Interviewer: An aspartate in a target loop meets two arginines, one from each chain of an antibody Fv. The target is a DUF4219 domain-containing protein from Puccinia triticina.

Target sequence: MAGTQQNPVASASTAASPATTNTTSKEQDLFKCPVFDGDNFPIWQRKVKTYLAVKSLMKCIKQPLPANATPDQKQEYVRAAAILSSHVADDIYNHIITDANIHDAFAIWKELK

Starting Fv: VH: DVQLQESGPSLVKPSQTLSLTCSVTGDPSKIDRVSWIRKFPGNRLEYMGFVNKEGDTNYNPSLKSRISITRDTSKNQYYLDLNSVTTEDTATYYCANKSGVYWGQGTLVTVSA VL: DIVLTQSPATLSVTPGNSVSLSCRASQSVVRLLHWYQQKSHESPRLLIKYATDLESGIPSRFSGSGSGTDFTLSINSVETEDFGMYFCQQRKQGPRTFGGGTKLEIK

Modelled complex:
């Protein structure tokens, strides 16, 4: 997931030309998500949903974590929660994110909606 | 500590531009953006818009064709210009910080022929 | 725009009694609902932020509750300095909007 750089370059071949990365920017630049600062909820909501959809995490805000969730499912909710909480301004974060919901994207989303 | 103070004319004729200044004194580092708010006769409050420290603006759509909010960082001053005023623009005008903890004293502007 | 409806428009109370002021939003503002007091010839004073959190320096007789669309400002044992206008404000989406106000006056 952290395709920050060369992927787990197991094998050789890929050393693709770096020239392509310096102008078109990294793939992460294509999916910019703003920070929710309290005045921009409609635009923020639309963009953060798109960001979650691109990461295949939309389910984490649509339904609660299943009672018998697998470790992989639990990790998806943690990742979605981290994405949400990292795109909320500090003042709002301090009022919305708690120890009880910090790893639960569905719970955080319900507080923001 | 920080203080905000509005200044400008108290009387403006219809069709002219209303221009006000918000001066920030004390610790200007506590001001991340300045908003303009007005209070009409009859106690109705209207949020007009803001400018942040980067110069980005956000305006109330009801005023978007007539309003301009700008800043001069070297003077710690913020400016409101409202074009083509009518008697309906008679109000007390305030500047305030983002959190709403710091407000200017307000300045009454009367629009009259 | 998110419309905030405050009720009652005027509330008459004898000092020492307690009151509650209502603010209803036309759509959910989550907890991004703030309360101001404004006395004659003064600027607005922030009382409550994020529906429930008392601003520094505000007396503990003030409290806020609610979330979503229905919010209440309560004043226990009203004092003579509490008379004036009270406004709610939402900060969920721009433009920020205010309620029409409740005037708290002596009975």
């Amino acid at each position: 997931m952290a395709g920050t750089q060369q992927n787990p370059v197991a094998s050789a071949s890929t050393a693709a030309s770096p020239a392509t990365t310096n102008t078109t920017s990294k793939e992460q630049d294509l999916f910019k998500c703003p920070v929710f600062d309290g005045d921009n909820f409609p635009i923020w909501q639309r963009k953060v949903k798109t960001y979650l959809a691109v990461k295949s995490l939309m389910k984490c805000i649509k339904q609660p974590l299943p009672a018998n969730a697998t470790p992989d499912q639990k990790q998806e909710y943690v990742r979605a929660a981290a994405i949400l909480s990292s795109h909320v301004a500090d003042d709002i974060y301090n009022h919305i994110i708690t120890d009880a919901n910090i790893h639960d994207a569905f719970a955080i989303w319900k507080e923001l909606k | 500590d920080v203080q905000l103070q509005e200044s400008g004319p108290s009387l403006v004729k219809p069709s002219q531009t209303l221009s006000l200044t918000c001066s920030v004194t004390g610790d200007p580092s506590k001001i991340d953006r300045v908003s303009w708010i007005r209070k009409f006769p009859g106690n109705r409050l209207e949020y007009m818009g803001f400018v942040n420290k980067e110069g980005d603006t956000n305006y109330n759509p009801s005023l978007k064709s007539r309003i301009s909010i700008t800043r001069d960082t070297s003077k710690n001053q913020y400016y409101l210009d409202l074009n083509s005023v009518t008697t309906e623009d008679t109000a007390t005008y305030y500047c305030a910080n983002k959190s709403g903890v710091y407000w200017g004293q307000g300045t009454l502007v009367t629009v009259s022929a | 725009d998110i419309v905030l409806t405050q009720s009652p428009a005027t509330l008459s109370v004898t000092p020492g009694n307690s009151v509650s002021l209502s603010c209803r939003a036309s759509q959910s503002v989550v907890r991004l609902l703030h309360w101001y007091q404004q006395k004659s010839h003064e600027s607005p004073r922030l009382l409550i932020k994020y529906a429930t959190d008392l601003e520094s320096g505000i007396p503990s007789r003030f409290s806020g509750s609610g979330s979503g669309t229905d919010f209440t400002l309560s004043i226990n044992s009203v004092e003579t300095e509490d008379f004036g206008m009270y406004f709610c404000q939402q900060r969920k989406q721009g433009p920020r909007t205010f309620g029409g106000g409740t005037k708290l006056e002596i009975k």

How should we read the comparisons?

Designer: Every structure and outcome here is computed, and none is measured. Numbering is sequential along each chain. HC and LC mark the antibody's heavy and light chains, and unmarked residues are the target's. That aspartate is D39.

Interviewer: Take LC V30→D + LC G94→H. The valine rests on L112 and K113, and the glycine makes a backbone hydrogen bond with D39.

Designer: The modelled interface deteriorates sharply, leaving no reliable pose. Charge beside a leucine may be costly, as may bulk replacing glycine.

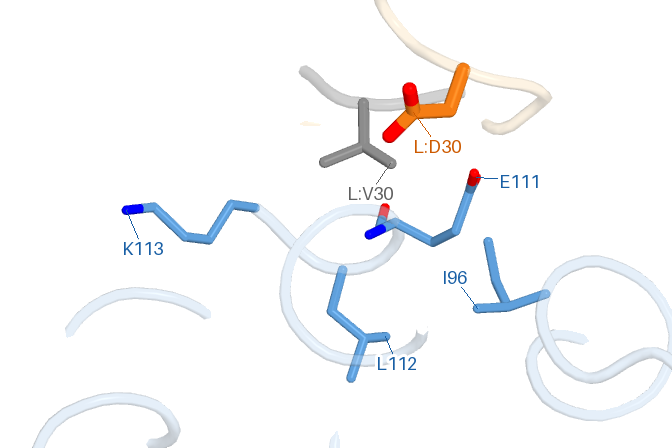
LC V30→D near L112 and K113, with the old side chain gray, the new one orange and target residues blue. Each close-up shows one of several predicted models, with close polar atoms joined by dashes; the text counts only contacts that most of the models share.

Interviewer: And LC Y50→V + LC R96→K? The tyrosine lies against D91 and H95, and the arginine pairs with D39.

Designer: This is predicted to destabilize the complex greatly, and no placement is convincing. Valine may be too short, and lysine lacks arginine's broad hydrogen-bonding head.

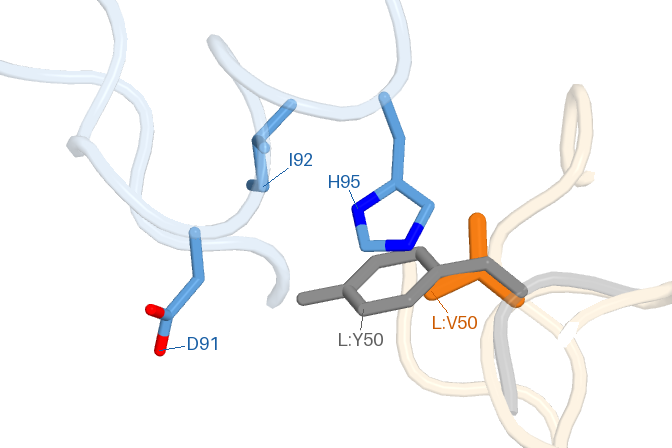
LC Y50→V near D91 and H95, laid onto the earlier pose.

Interviewer: What about LC L32→I + LC R91→G? The leucine contacts F36 and I92, while the arginine grazes G38 and D39.

Designer: The prediction is essentially unchanged. Isoleucine keeps both partners, glycine bonds to D39's backbone, and the heavy chain gains contacts. Losing LC K92's backbone bond to F41 may offset that.

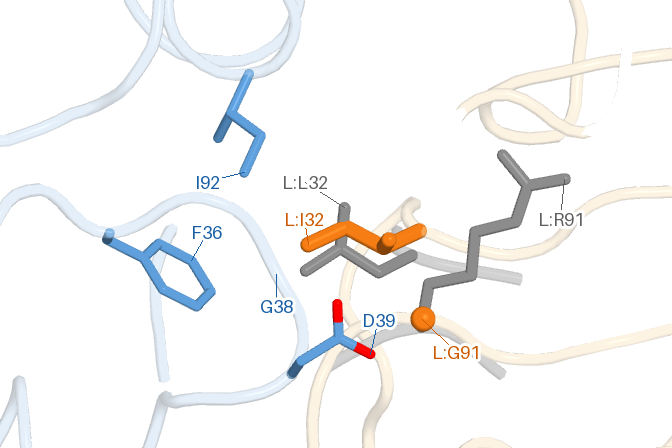
LC L32→I + LC R91→G near F36, D39 and I92.

Interviewer: Consider LC R31→N + LC L32→F + LC D53→A. The arginine and aspartate both hydrogen-bond to H95, and the leucine meets F36 and I92.

Designer: The modelled interface deteriorates. Phenylalanine retains the packing, but both hydrogen bonds disappear, probably loosening the hold on H95.

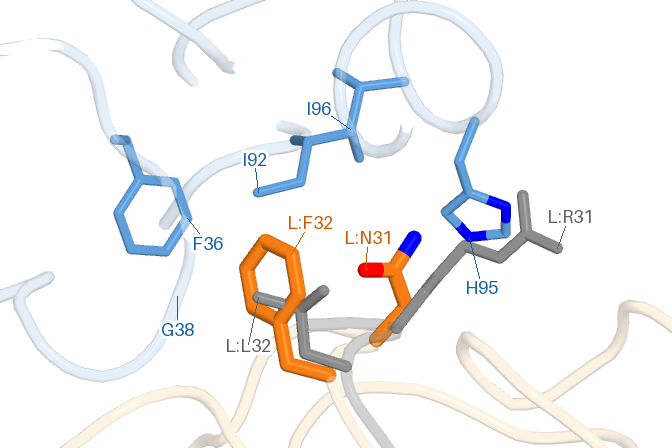
LC L32→F + LC R31→N near F36, I92 and H95.

Interviewer: And LC R31→G + LC L32→F + LC Y50→R, changing residues that touch H95, F36, I92 and D91?

Designer: A large destabilization is predicted, with no dependable pose. Remodelling three neighbours may disrupt their shared fit against the helix.

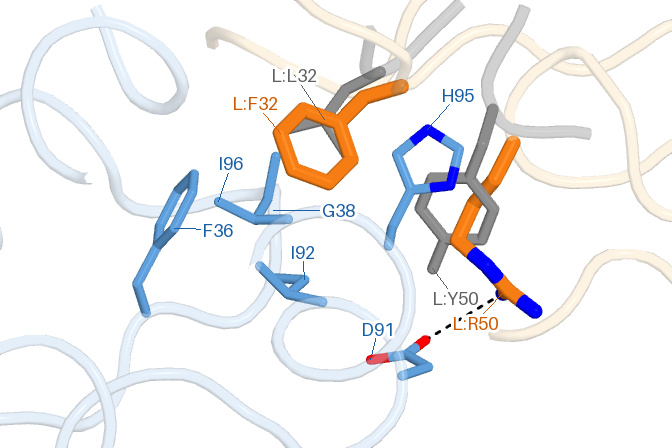
LC Y50→R + LC L32→F near D91, I92 and H95.

Interviewer: How about LC V30→I + LC R31→K + LC Y50→I? The valine touches L112 and K113, the arginine H95's backbone, and the tyrosine D91 and H95.

Designer: The modelled interface improves, making this the running best. LC I30 reaches F36, F41 and L112, LC I50 keeps both partners, and LC K31 only brushes H95. Fuller hydrophobic packing is a plausible cause, though no substitution is isolated.

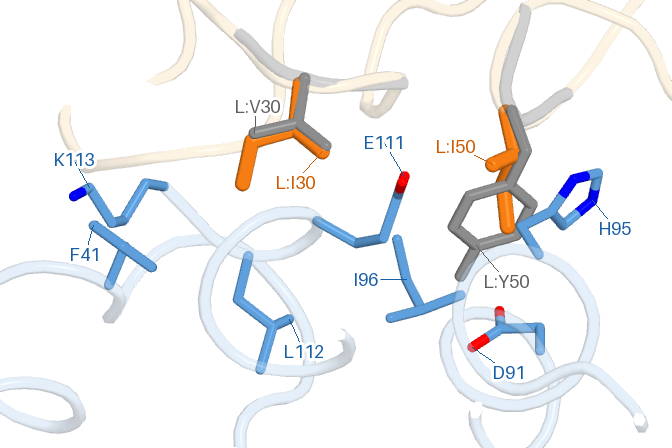
LC V30→I + LC Y50→I near F41, L112 and H95, with the old binder laid onto the new pose.

Interviewer: From there, LC K31→S + LC Q93→N + LC G94→R? The lysine skims H95, the glutamine rests on P42, and the glycine bonds to D39.

Designer: Together they are predicted to destabilize the complex. Those contacts survive and the arginine adds packing on D39, so the contacts offer no explanation.

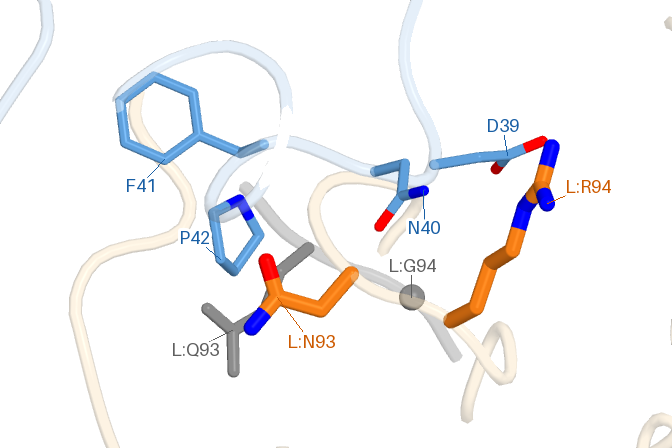
LC Q93→N + LC G94→R near D39 and P42.

Interviewer: Take HC K98→Y + LC T52→L + LC Q93→E. In the running best, the lysine pairs with D37, the threonine grazes H95, and the glutamine contacts P42.

Designer: The modelled interface deteriorates. Tyrosine hydrogen-bonds along D37 to D39, leucine packs against H95, and glutamate stays on P42. However, the lysine's salt bridge goes and HC R33 switches from D39 to D37, perhaps a poorer charge arrangement.

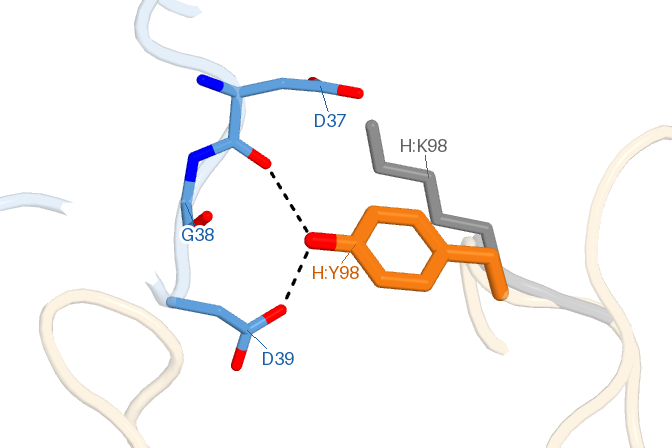
HC K98→Y near D37, G38 and D39.

Interviewer: And HC K98→L + LC I30→L + LC R96→Y? The lysine and arginine pair with D37 and D39, and the isoleucine meets F36, F41 and L112.

Designer: Predicted stability falls steeply, and no trustworthy pose emerges. Removing two positive charges from beside the acidic loop is a likely contributor.

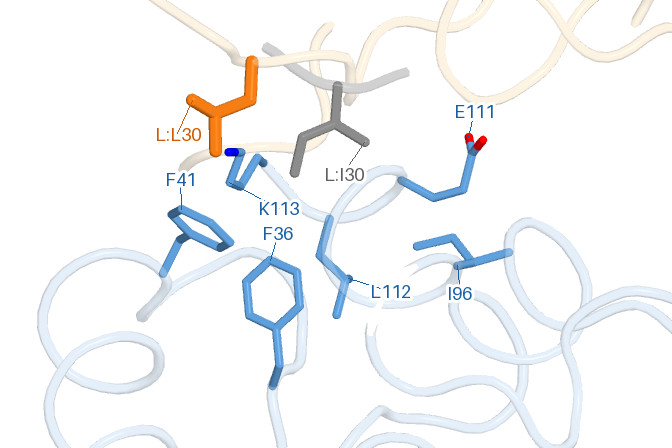
LC I30→L near F36, F41 and L112.

Interviewer: What of HC K98→R + LC I30→M, replacing the same D37 partner and hydrophobic contact?

Designer: That is predicted to destabilize the complex. Methionine keeps the packing and adds K113, but arginine pairs with D91, which LC I50 no longer touches. Conserving charge apparently doesn't conserve geometry.

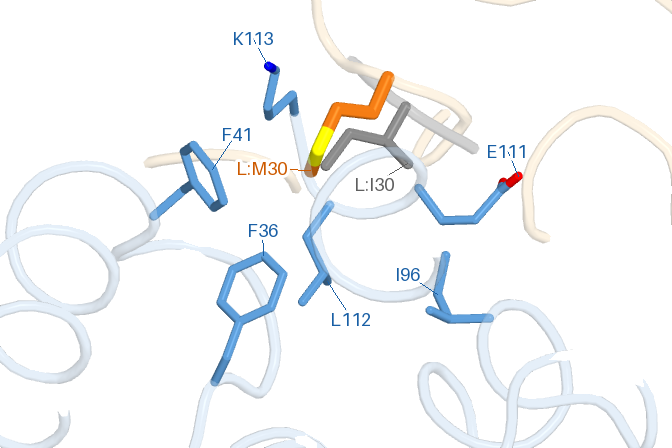
LC I30→M near F36, F41, L112 and K113.

Interviewer: Consider LC K31→Y + LC D53→F + LC R96→G. The lysine brushes H95, the aspartate hydrogen-bonds to it, and the arginine pairs with D39.

Designer: The modelled interface deteriorates severely, without a credible pose. Two rings may crowd H95 just as D39 loses a partner.

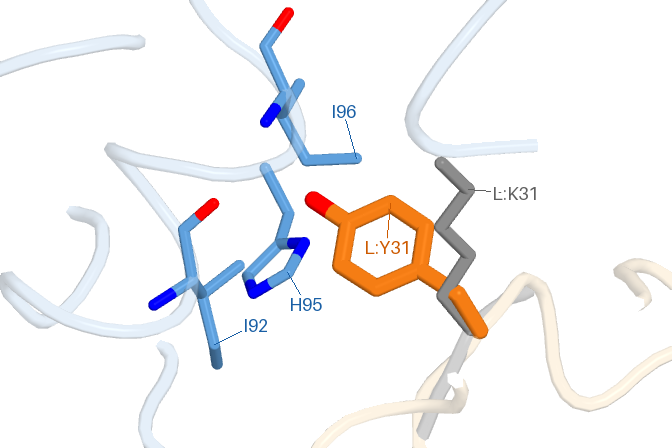
LC K31→Y near I92, H95 and I96, laid onto the earlier pose.

Interviewer: And HC K98→R + LC I30→V + LC I50→T? The old residues contact D37, the F36, F41 and L112 patch, and D91 with H95, respectively.

Designer: Here the predicted destabilization is large. Arginine bonds only to D37's backbone, valine loses both phenylalanines, and threonine holds H95 without D91. LC K92's backbone bonds also move to G38, suggesting the fit slips in several places.

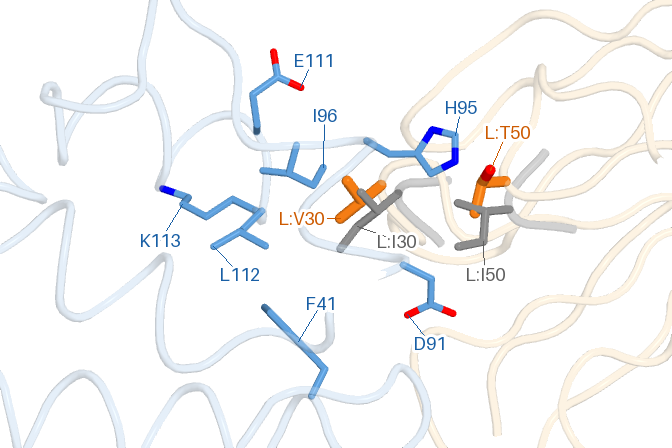
LC I30→V + LC I50→T near F41, L112, D91 and H95.

Interviewer: How about LC I30→V + LC I50→W + LC R96→G, changing those two packing residues and the D39 partner?

Designer: The modelled interface holds about level, in a shifted pose. Valine touches E111 and L112, and glycine hardly reaches D39. Tryptophan covers D91, I92 and H95 and bonds to D91's backbone, while LC R91 takes over pairing with D39. Those gains may compensate.

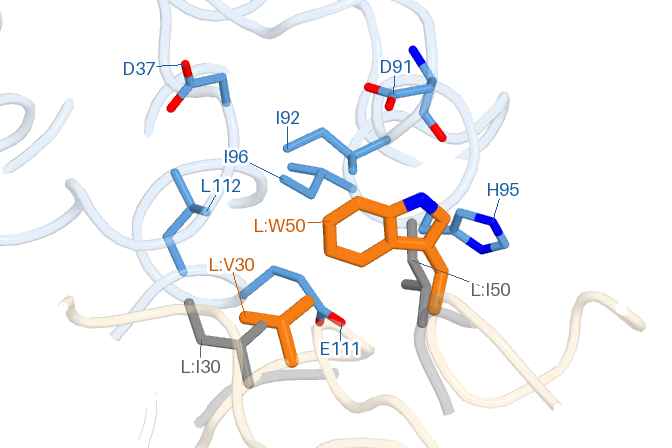
LC I30→V + LC I50→W near D91, I92, H95 and L112.

Interviewer: Take LC I50→V + LC Q93→L. The isoleucine spans D91 and H95, and the glutamine lies on P42.

Designer: This variant is predicted to destabilize the complex. Leucine still meets P42, but valine loses D91, again suggesting insufficient reach.

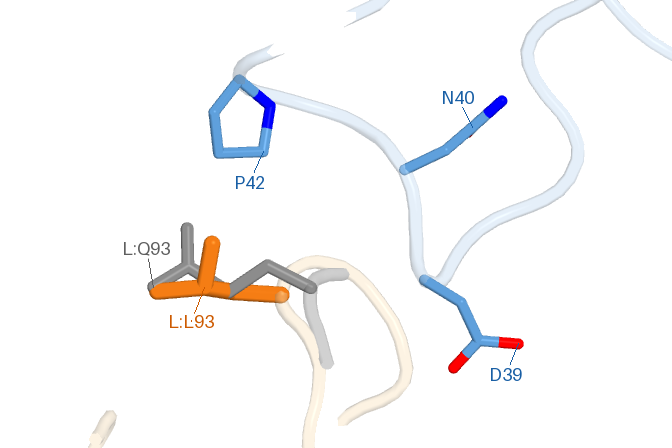
LC Q93→L near D39, N40 and P42.

Interviewer: And HC R33→Y + LC I30→V + LC D53→T? The arginine pairs with D39, the isoleucine fills the hydrophobic patch, and the aspartate bonds to H95.

Designer: The modelled interface deteriorates greatly. The pose moves, tyrosine finds no lasting partner, and valine leaves the phenylalanines. Threonine still bonds to H95, so the other two look likelier causes.

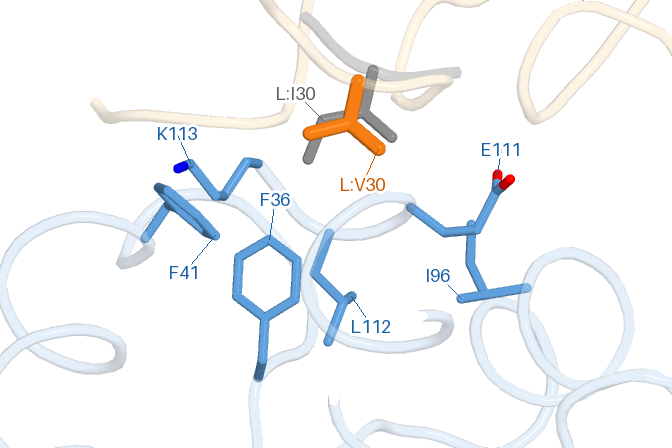
LC I30→V near F36, F41 and L112.

Interviewer: What about LC L32→I + LC R91→A? The leucine contacts F36 and I92, and the arginine now has a backbone bond to D39.

Designer: The pair is predicted to stabilize the complex and becomes the running best. Isoleucine touches just I92, and alanine keeps the backbone bond. Contacts don't explain the gain, though shedding a long side chain may ease crowding.

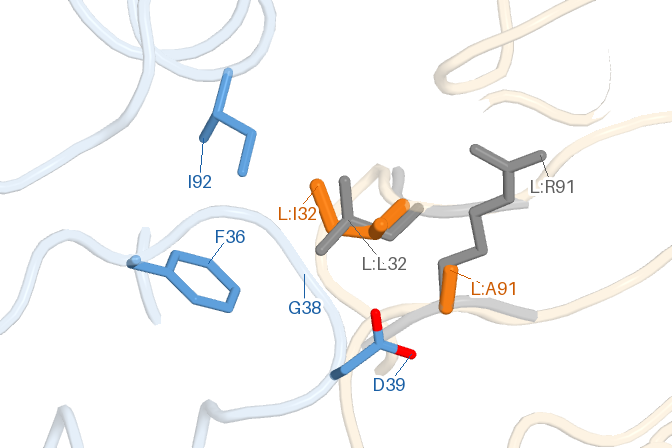
LC L32→I + LC R91→A near F36, D39 and I92.

Interviewer: From that design, LC D53→S + LC G94→R? The aspartate hydrogen-bonds to H95, and the glycine to D39's backbone.

Designer: The modelled interface deteriorates sharply. Serine touches H95 without bonding, while arginine keeps the backbone bond. LC S28, LC I30 and LC K31 each lose a contact, suggesting the disturbance spreads.

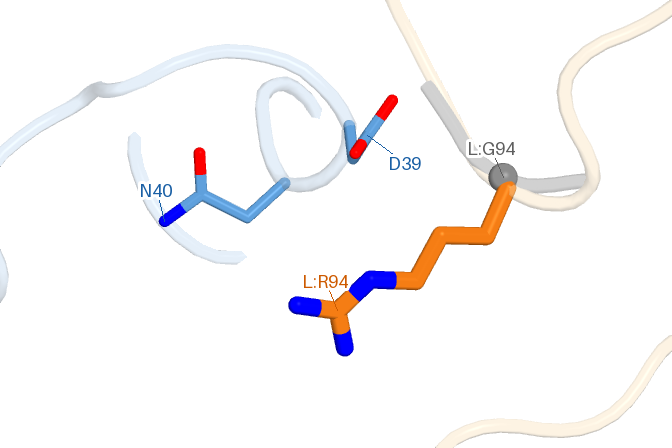
LC G94→R near D39 and N40.

Interviewer: Which design is best overall?

Designer: The one carrying LC V30→I + LC R31→K + LC L32→I + LC Y50→I + LC R91→A. Its predicted binding is far better than the starting design's, with moderate confidence in the interface.

Final Fv: VH: DVQLQESGPSLVKPSQTLSLTCSVTGDPSKIDRVSWIRKFPGNRLEYMGFVNKEGDTNYNPSLKSRISITRDTSKNQYYLDLNSVTTEDTATYYCANKSGVYWGQGTLVTVSA VL: DIVLTQSPATLSVTPGNSVSLSCRASQSVIKILHWYQQKSHESPRLLIKIATDLESGIPSRFSGSGSGTDFTLSINSVETEDFGMYFCQQAKQGPRTFGGGTKLEIK

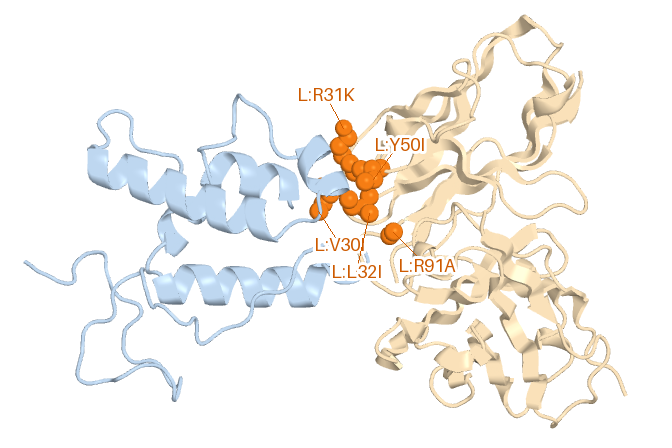
The final complex, with the target pale blue, the binder pale orange and changed side chains as orange spheres.

Interviewer: So what does this target want?

Designer: The predictions favor positive partners for the acidic loop: HC R33 and LC R96 at D39, and HC K98 at D37. Backbone bonds from LC A91, LC K92 and LC G94 also hold that loop, with LC Q93 on P42. They favor isoleucine at LC 30 for F36, F41 and L112, and at LC 32 for I92. LC 50 suits a hydrophobic side chain spanning D91 and H95, with LC D53 hydrogen-bonding to the histidine.

Since substitutions come in groups, individual effects remain uncertain. Still, the predictions argue against bulk at LC 94, short side chains at LC 50, and removing the loop's charge partners without a replacement.